# Antibody Fv variants against a pyridoxamine 5'-phosphate oxidase N-terminal domain-containing protein

The target was a pyridoxamine 5'-phosphate oxidase N-terminal domain-containing protein from Lactobacillaceae.

Target sequence: MAKLLENNTLNELQTQVFNEAMTYVATVDEQGNPQLAPKGSLKVLDDKHLIFIEYSYGHTYENIKANGKVAASAWGLESKKAFRVEGKATLQKDTDFANEYLAGTGRENDVVTIIEIERIYALN

Starting Fv, numbered sequentially along each chain: VH: EVQLVESGAEVKKPGSSVKVSCKASGDSSRVNLNSWVRQAPGQGLEWMGGIIRLLGLANYAQKFQGRVTITADESTSTAYMELSSLRSEDTAVYYCARIRWQFRGGNHWQYSLDVWGQGTTVTVSS VL: QSALTQPASVSGSLGQSVTISCTGSSSLKGPYNYVSWYQQHPGKAPNLMIYDTNRASGVSNRFSGSKSGNTASLTISGLQAEDEADYYCSSGWGPLYIVFGGGTKLTVL

Predicted complex (target, then binder):
């Protein structure tokens, strides 16, 4: 049963899970249609933010651009623990931060997405 | 080449605030991220927080949450750390540092504090 | 309560090698991507020596970093008097989530 945690900051186990597992990102369009996509580049930026590189520009990208609403979920295969974060995403393109982050990746012209964590759920 | 120059030493009374500046000189366009680290007399390094300057995105160690504010002024290439509600245990040297990111492949980035300011001594006494 | 544990002190004789360990929580497999090492002489700011396993610019090849499991190590070979200093490891999940080890005092005998 999913349990809303009392704070919105990641602990060490949650950080390990999001850094090591394949993370799926859920978004919604303006009509309420959901989308779910794996974001293999998703990492923890800090205990309040996640970050990933957008290079597909599909419905997930369009939904974030339109409303910024996201959820991200990951399952730790070794720990057997799963977590979901819910929050708001913003897009960074051609900013000094994005340029430094993307340097050397081969994605230098692509978009960096930053998720501000608003809620954290333990899923098991 | 980048250098970080901090503001001068300060003596403060308990309950007041201190604001330390950290100005980047030289190739200041290469200072996108700053970190603040303090060191009490005879003790180790303690991370306080940091900022991604142009995004205005700051984060703080839990111990300092609610008392510390980190900001940046892009027009002067200066970052600031303000610590409020000072107590005697806040007596320390306060360092600013540049954080560097480098992509290492395989969705891995490495971080380091590769340039440090000279430190600002803050003494809190009644 | 640092998430990174270092020995409080180590010692070695001139010309010998020493290794300083930095161990993360044993309950979390590799919780930090990269460990950096800093040298601090009394009254001075820290200096970056090693980031992950790479030497910072201008750092002698007598300094090397390695890692295995939850432990990173700084090895100093050919010890010299000026190597006597405090050494800190640091890691984090990103540039705005950083921790330091408690520090290790190196004494050169």
């Amino acid at each position: 049963m999913a349990k809303l945690l009392e704070n919105n900051t990641l602990n060490e186990l949650q950080t390990q899970v999001f850094n090591e597992a394949m993370t799926y990102v859920a978004t919604v369009d303006e009509q309420g249609n959901p989308q779910l996509a794996p974001k293999g580049s998703l990492k923890v930026l800090d205990d309040k933010h996640l970050i990933f590189i957008e290079y597909s520009y599909g419905h997930t990208y369009e939904n974030i651009k339109a409303n910024g609403k996201v959820a991200a979920s990951a399952w730790g295969l070794e720990s057997k623990k799963a977590f979901r974060v819910e929050g708001k995403a913003t897009l960074q393109k051609d900013t000094d931060f994005a340029n430094e982050y993307l340097a050397g990746t081969g994605r230098e012209n692509d978009v960096v997405t930053i998720i501000e964590i608003e809620r954290i759920y333990a899923l098991n | 080449e980048v250098q970080l120059v901090e503001s001068g030493a300060e003596v403060k009374k308990p309950g007041s605030s201190v604001k330390v500046s950290c100005k980047a000189s030289g190739d200041s366009s290469r200072v996108n991220l700053n970190s603040w680290v303090r060191q009490a007399p005879g003790q180790g390094l303690e991370w306080m927080g940091g900022i991604i300057r142009l995004l205005g995105l700051a984060n703080y160690a839990q111990k300092f949450q609610g008392r510390v504010t980190i900001t940046a002024d892009e027009s002067t290439s200066t970052a600031y750390m303000e610590l409020s509600s000072l107590r005697s245990e806040d007596t320390a040297v306060y360092y600013c540092a540049r954080i560097r990111w480098q992509f290492r492949g395989g969705n891995h980035w490495q971080y380091s504090l590769d340039v440090w300011g000279q430190g600002t001594t803050v003494t809190v006494s009644s | 309560q640092s998430a990174l544990t270092q020995p409080a002190s180590v010692s070695g004789s001139l010309g010998q090698s020493v290794t300083i360990s930095c161990t993360g929580s044993s309950s979390l497999k590799g919780p930090y991507n990269y460990v950096s090492w800093y040298q601090q002489h009394p009254g001075k700011a820290p200096n970056l020596m090693i980031y992950d396993t790479n030497r910072a610019s201008g750092v002698s090849n007598r300094f090397s970093g390695s890692k295995s499991g939850n432990t990173a190590s700084l090895t100093i070979s050919g010890l010299q008097a000026e190597d006597e200093a405090d050494y800190y490891c640091s890691s984090g999940w990103g540039p705005l989530y950083i921790v330091f080890g408690g520090g290790t005092k190196l004494t050169v005998l």

All structures and outcomes described here were predicted by computation, and none was measured in an experiment.

## CDR-H1, CDR-H2 and the light-chain loops

Design 1 introduced heavy-chain L33→T + light-chain G94→A into the starting Fv, which served as the parent. L33 in CDR-H1 had grazed target E100, and G94 in CDR-L3 had lain just within reach of target V44 and L45. The predicted effect was negative. The complex could not be modelled reliably, so neither the new contacts nor the share of each mutation could be established.

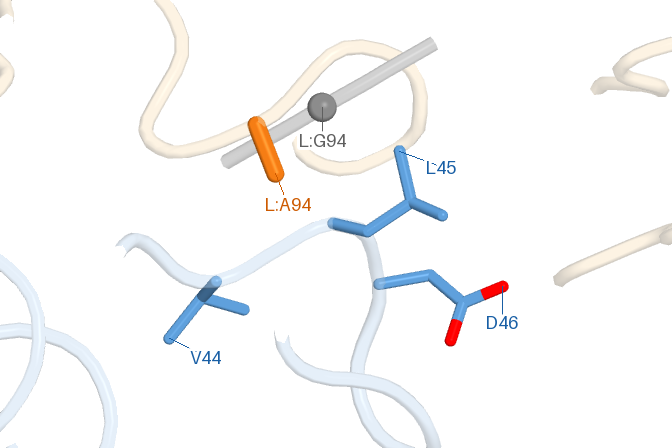
Light-chain G94→A beside target V44, L45 and D46, with the old residue in gray, the new one in orange and target residues in blue. Here and below, any dashes link polar atoms that lie close in one sampled model; a bond that most other predictions lack is treated as absent in the text.

Design 2 carried heavy-chain N32→E, at a CDR-H1 position that had hydrogen-bonded to target E100. Predicted affinity decreased. The binding geometry was uncertain, but charge repulsion was a plausible cause, since a carboxylate replaced a neutral amide beside the target helix bearing D96 and E100.

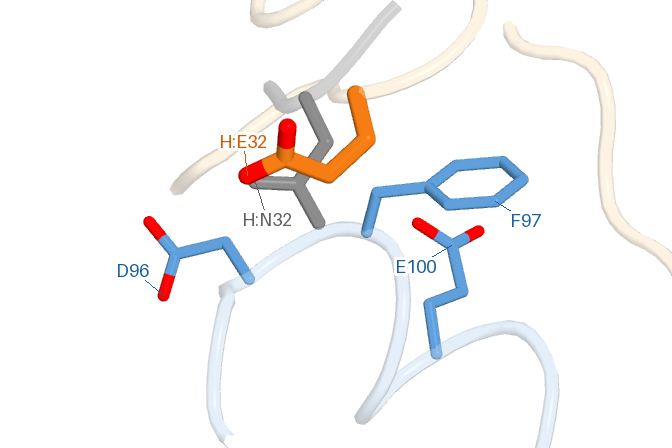
Heavy-chain N32→E with target D96, F97 and E100.

Design 3 combined heavy-chain I52→M + light-chain G30→D. I52 in CDR-H2 had rested against target F97, while G30 in CDR-L1 had made marginal contact with target E20. The pair was predicted to be severely damaging, and no dependable model of the complex emerged. Flexible methionine may have fitted the aromatic ring less well than branched isoleucine, or the aspartate may have been repelled by target E20.

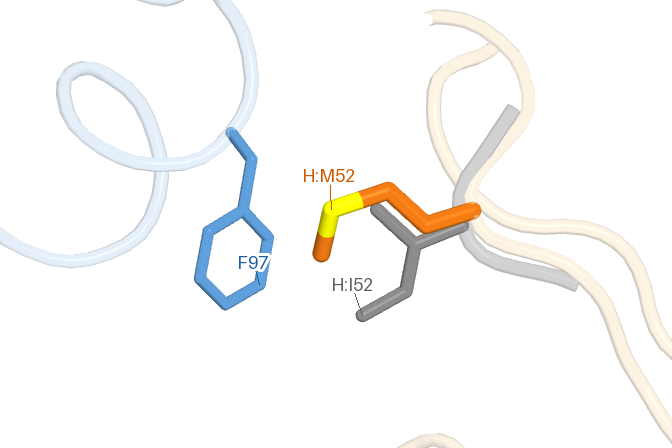
Heavy-chain I52→M beside target F97, with the variant overlaid on the parent's pose.

Design 4 paired heavy-chain L33→E + light-chain Y97→F. L33 had brushed target E100, and Y97 in CDR-L3 had lain against target D46 and D47. This variant was expected to be a much weaker binder. Its placement on the target was unresolved. Possible costs were the added negative charge near target E100 and the removal of a hydroxyl suited to polar surroundings.

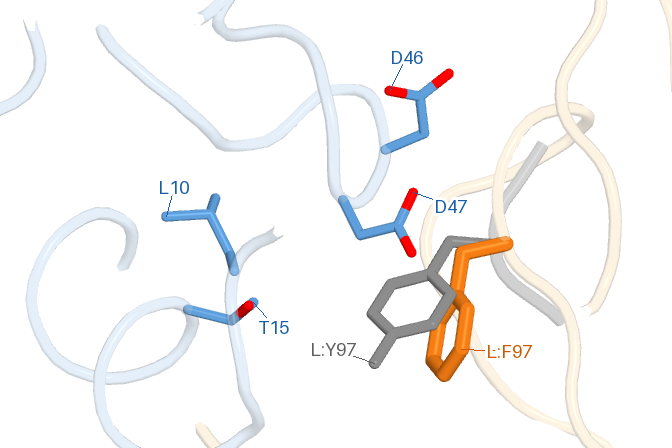
Light-chain Y97→F superimposed on the parent's pose, with target L10, T15, D46 and D47.

## Contacts with target T105 and the D46–D47 pair

Design 5, still built on the starting Fv, made the mutation heavy-chain F103→Y in CDR-H3, where the phenylalanine had contacted T105 in a target loop. It was predicted to be tolerated, with essentially no change in affinity. The tyrosine kept that contact, and heavy-chain W101 gained a hydrogen bond to the backbone of target E100. The extra hydroxyl apparently fitted without offering a net benefit, and the parent was retained.

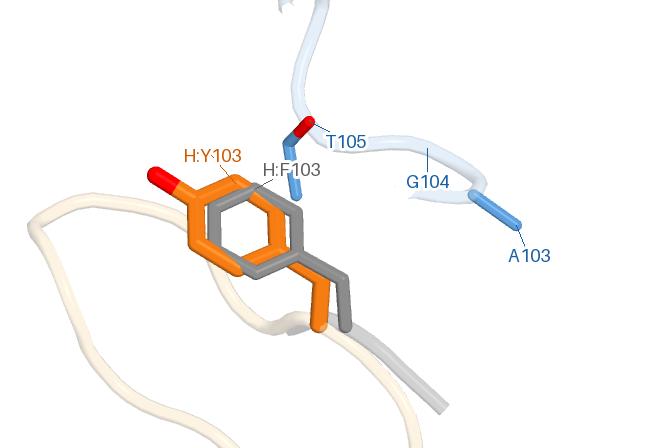
Heavy-chain F103→Y with target A103, G104 and T105.

Design 6 contained heavy-chain F103→A + light-chain Y97→R, replacing the rings that had met target T105 and target D46 and D47, respectively. Predicted affinity decreased, and the new contacts could not be assigned with confidence. Arginine might seem a natural partner for two aspartates, but any attraction was presumably outweighed by the loss of aromatic packing at one or both sites.

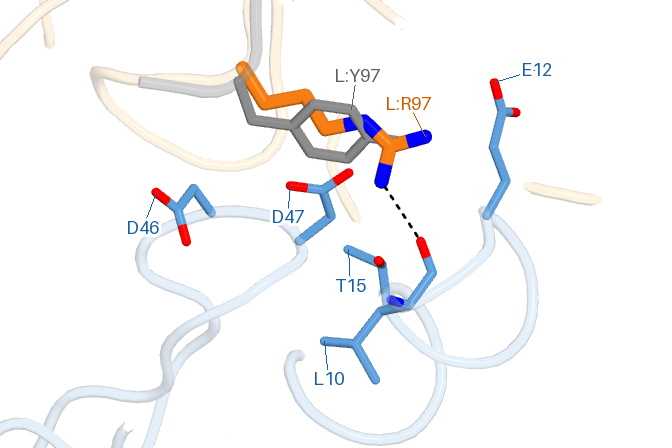
Light-chain Y97→R with target L10, E12, T15, D46 and D47.

Design 7 altered CDR-H2 with heavy-chain I52→V + N59→M. I52 had contacted target F97, while N59 had sat against target D46 and hydrogen-bonded to D47. The predicted effect was strongly negative. No trustworthy bound structure was obtained, although both mutations had a plausible cost: valine offers less nonpolar surface than isoleucine, and methionine cannot donate the hydrogen bond that an amide side chain can.

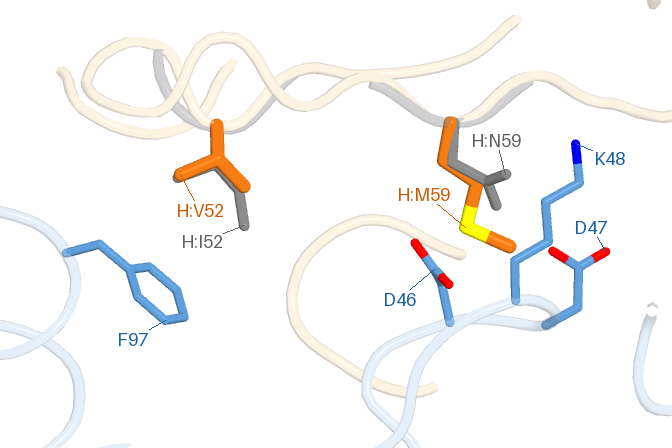
Heavy-chain I52→V + N59→M overlaid on the parent's pose, with target D46, D47, K48 and F97.

## CDR-H2, CDR-L3 and CDR-H3 around the target helices

Design 8 carried heavy-chain L54→R, at a CDR-H2 position where leucine had leaned on target D96. The mutation was predicted to be advantageous. Arginine preserved the contact and added a salt bridge to D96. The gain probably came from giving an acidic helix residue a complementary charge while keeping an aliphatic stem for packing. This design became the parent.

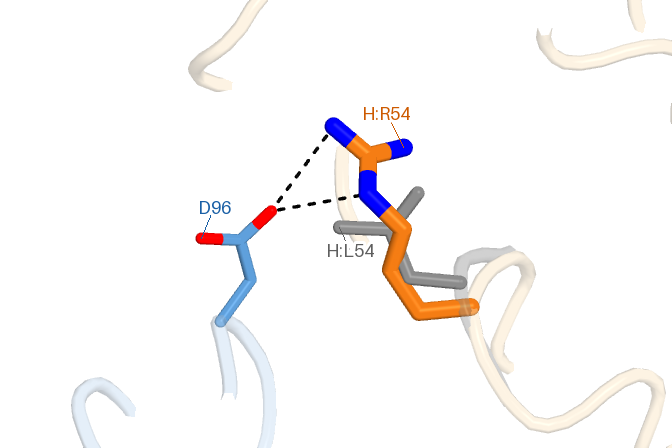
Heavy-chain L54→R beside target D96.

Design 9 changed CDR-L3 with light-chain W93→L + L96→R. In the new parent, W93 had contacted target helix residues E12 and T15, and L96 had rested on target D46. The variant was expected to be a weaker binder. L93 had no persistent partner, R96 only skimmed target L45 and D46, and light-chain Y97 lost its contact with target D47. The loop seemed to sit less snugly, though neither mutation could be blamed individually.

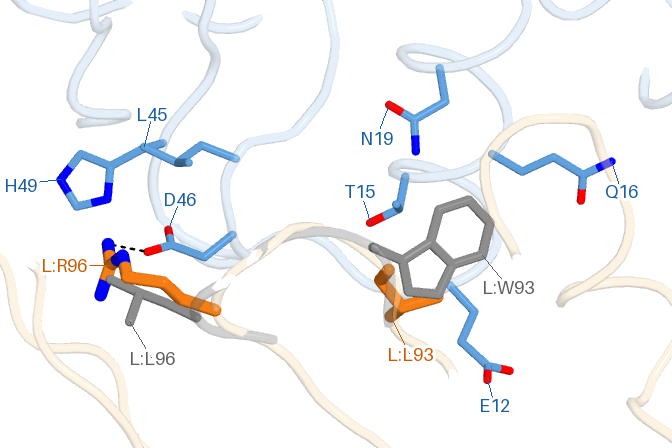
Light-chain W93→L + L96→R with target E12, T15, Q16, N19, L45, D46 and H49.

Design 10 introduced heavy-chain F103→W, enlarging the ring that had touched target T105. The mutation was predicted to be damaging. Tryptophan still reached T105, and the backbone of heavy-chain N107 gained a hydrogen bond to target K43, so the contacts did not explain the decline.

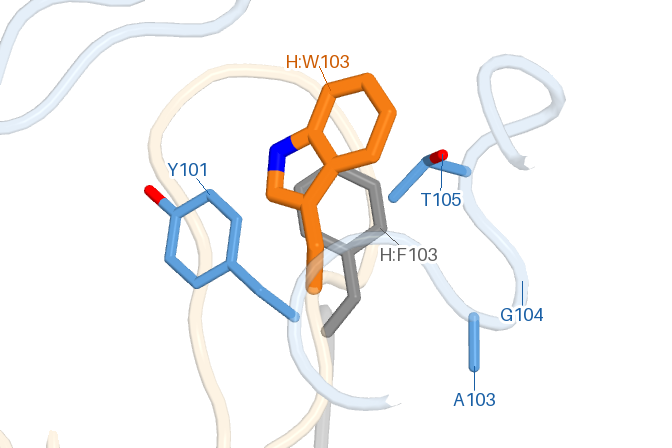
Heavy-chain F103→W with target Y101, A103, G104 and T105.

Design 11 combined heavy-chain N32→P + W101→M, both facing the same target helix. N32 had contacted target D96 and hydrogen-bonded to E100, while W101 in CDR-H3 had covered target F97, E100 and Y101. Predicted affinity increased greatly.

P32 gave up the hydrogen bond but lay against both target D96 and F97. M101 kept the tryptophan's partners and formed a hydrogen bond from its own backbone to target E100, and heavy-chain N107 gained one to the backbone of target S41. Proline may have stiffened CDR-H1, and the slimmer methionine may have let CDR-H3 settle more closely, but their contributions were not separated. Both were carried forward with heavy-chain R54.

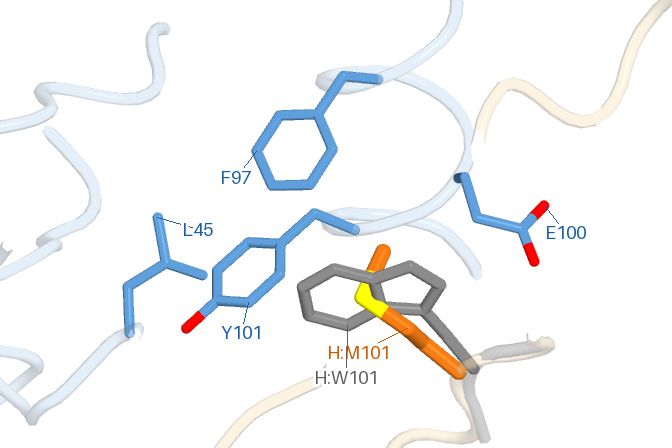
Heavy-chain W101→M with target L45, F97, E100 and Y101.

## CDR-H3 and CDR-L3 along target G40–D47

Design 12 carried heavy-chain R100→Y + N107→L in CDR-H3. R100 had formed a salt bridge with target E100. N107 had touched target S41 and hydrogen-bonded to the backbone of the G40–L42 loop. The predicted effect was negative.

Heavy-chain Y100 made no lasting contact, and heavy-chain M101 lost its backbone hydrogen bond. L107 stayed against target S41 and bonded through its backbone to target K43. New contacts also arose between heavy-chain L57 and target I114, and between heavy-chain F103 and target G104. These gains apparently failed to compensate for the lost salt bridge and hydrogen bonds.

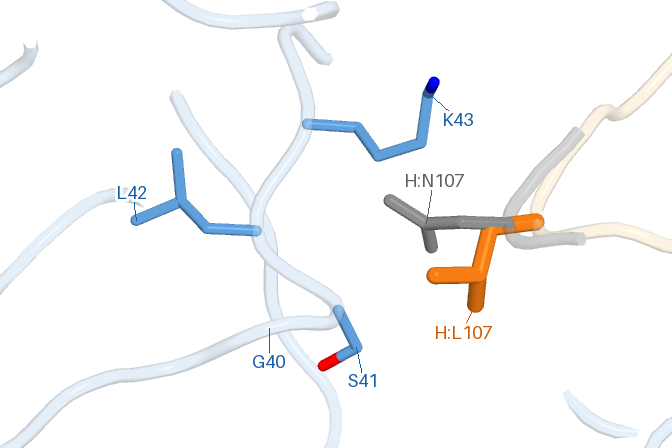
Heavy-chain N107→L with target G40, S41, L42 and K43.

Design 13 paired heavy-chain N107→Y + W109→E. N107 had engaged the same target loop, while W109 in CDR-H3 had nestled against target K43, I53 and Y101 and hydrogen-bonded to the Y101 backbone. The variant was expected to be a far weaker binder, and its binding mode was uncertain. Glutamate was probably a poor substitute for an indole on this largely nonpolar patch, and tyrosine may have been too bulky to reproduce the asparagine's hydrogen bonds.

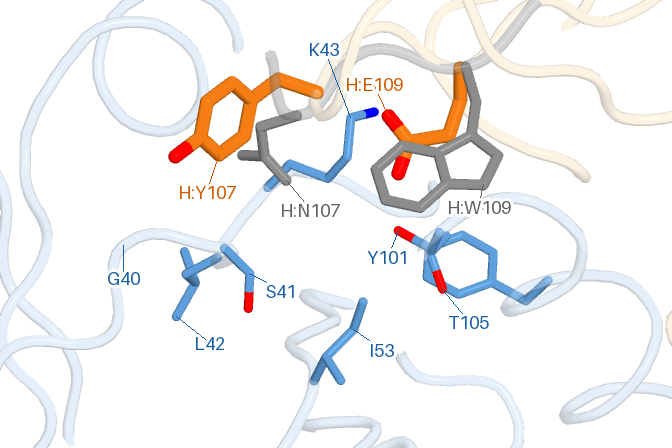
Heavy-chain N107→Y + W109→E placed on the parent's pose, with target G40–K43, I53, Y101 and T105.

Design 14 introduced light-chain L96→E + Y97→N. Both original residues had contacted target D46, and Y97 had also reached target D47. Predicted affinity decreased sharply. Without a reliable structure the cause could only be inferred: the pair removed packing surface and put a negative charge next to two target aspartates. Design 11 remained the parent.

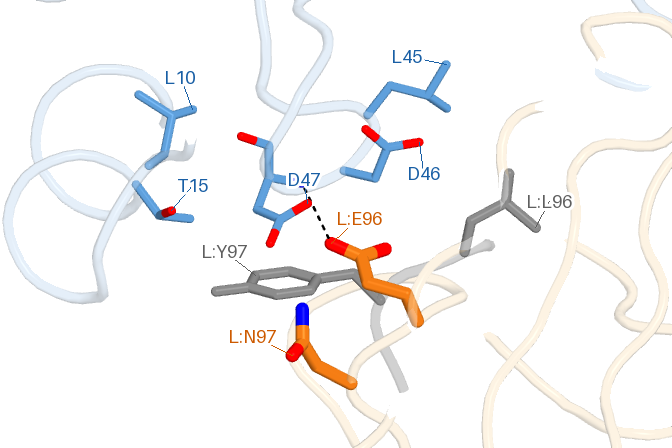
Light-chain L96→E + Y97→N with target L10, T15, L45, D46 and D47.

## CDR-H1 near target F97 and CDR-L3 near target T15

Design 15 made the single mutation heavy-chain L33→V, where leucine had made only glancing contact with target F97 and E100. The predicted effect was positive. Valine settled against target F97, heavy-chain R54 regained packing against target D96, and heavy-chain F103 reached target G104. In exchange, heavy-chain L55 lost contact with target F97, and heavy-chain N107 lost its hydrogen bond to the target S41 backbone. The shorter, β-branched side chain may have fitted better beside the aromatic ring. This design became the parent.

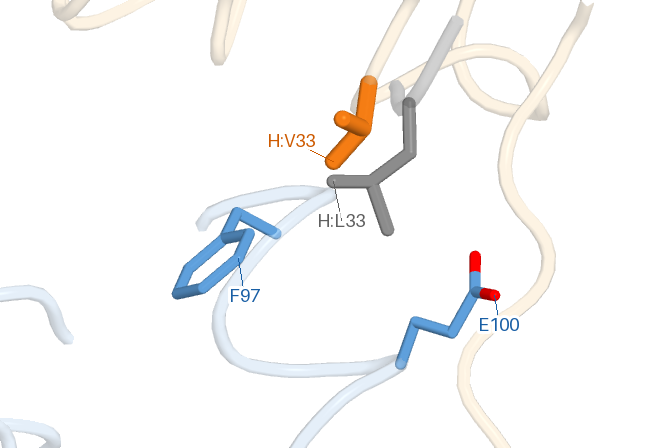
Heavy-chain L33→V with target F97 and E100.

Design 16 combined heavy-chain N34→I + light-chain W93→L. N34 in CDR-H1 had made no consistent contact with the target, and W93 had lain against target T15 and N19. The variant was expected to be a stronger binder, and both mutations were kept.

I34 likewise had no steady partner, whereas the L93 backbone hydrogen-bonded to target K43. Heavy-chain R54 gained contact with target T95, and heavy-chain N107 recovered its bond to the target S41 backbone, suggesting an indirect adjustment of the loops. Light-chain W93→L had also appeared in the unfavorable design 9, with a different partner mutation and parent, so its own effect remained unknown.

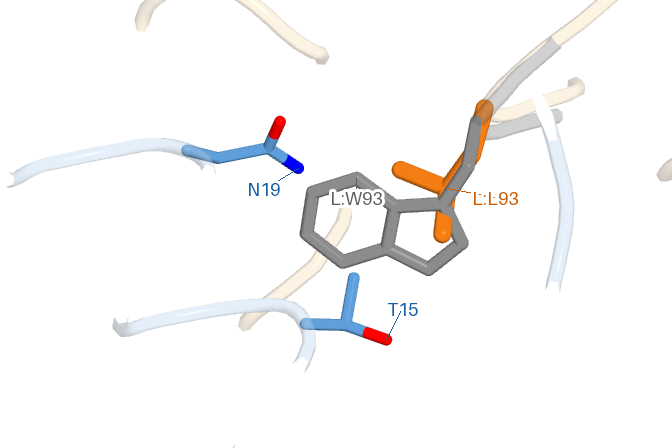
Light-chain W93→L with target T15 and N19.

## The whole interface

Design 16 was the best overall, with a confidently modelled interface and a predicted affinity far above that of the starting Fv. It carried heavy-chain N32→P + L33→V + N34→I + L54→R + W101→M and light-chain W93→L.

Final sequence: VH: EVQLVESGAEVKKPGSSVKVSCKASGDSSRVPVISWVRQAPGQGLEWMGGIIRRLGLANYAQKFQGRVTITADESTSTAYMELSSLRSEDTAVYYCARIRMQFRGGNHWQYSLDVWGQGTTVTVSS VL: QSALTQPASVSGSLGQSVTISCTGSSSLKGPYNYVSWYQQHPGKAPNLMIYDTNRASGVSNRFSGSKSGNTASLTISGLQAEDEADYYCSSGLGPLYIVFGGGTKLTVL

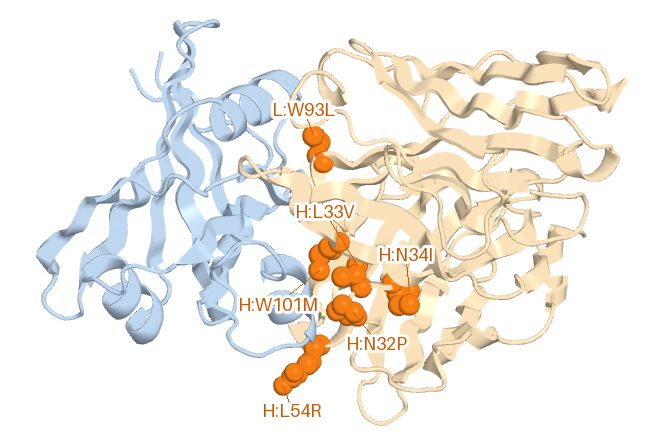
The final complex, with the target in pale blue, the binder in pale orange and side chains that differ from the start as orange spheres.

At the target helix spanning D96–Y101, the predictions favored nonpolar side chains flanked by positive charge. Heavy-chain P32, V33, I52 and M101 gathered around target F97, and heavy-chain R100 paired with target E100. Heavy-chain R54 lay against target T95 and D96, although its earlier salt bridge was absent from the final model. Among the retained mutations, only heavy-chain L54→R and L33→V were evaluated alone.

Elsewhere, the favored heavy chain had a large aromatic, W109, against target K43, I53 and Y101, and small amides, N107 and N59, hydrogen-bonding to the target S41 backbone and to D47. Phenylalanine or tyrosine at heavy-chain position 103 suited target T105 better than tryptophan. Uncharged light-chain P95, L96 and Y97 covered target L45–D47.

The predictions argued against placing acidic residues near the target's carboxylates, and against giving up the hydrogen-bonding amides, heavy-chain W109 or light-chain Y97. Positive charge was no general remedy, since designs with arginine at light-chain position 96 or 97 were also predicted to bind more weakly. Most of these cautions came from paired mutations and were therefore less certain for any single position.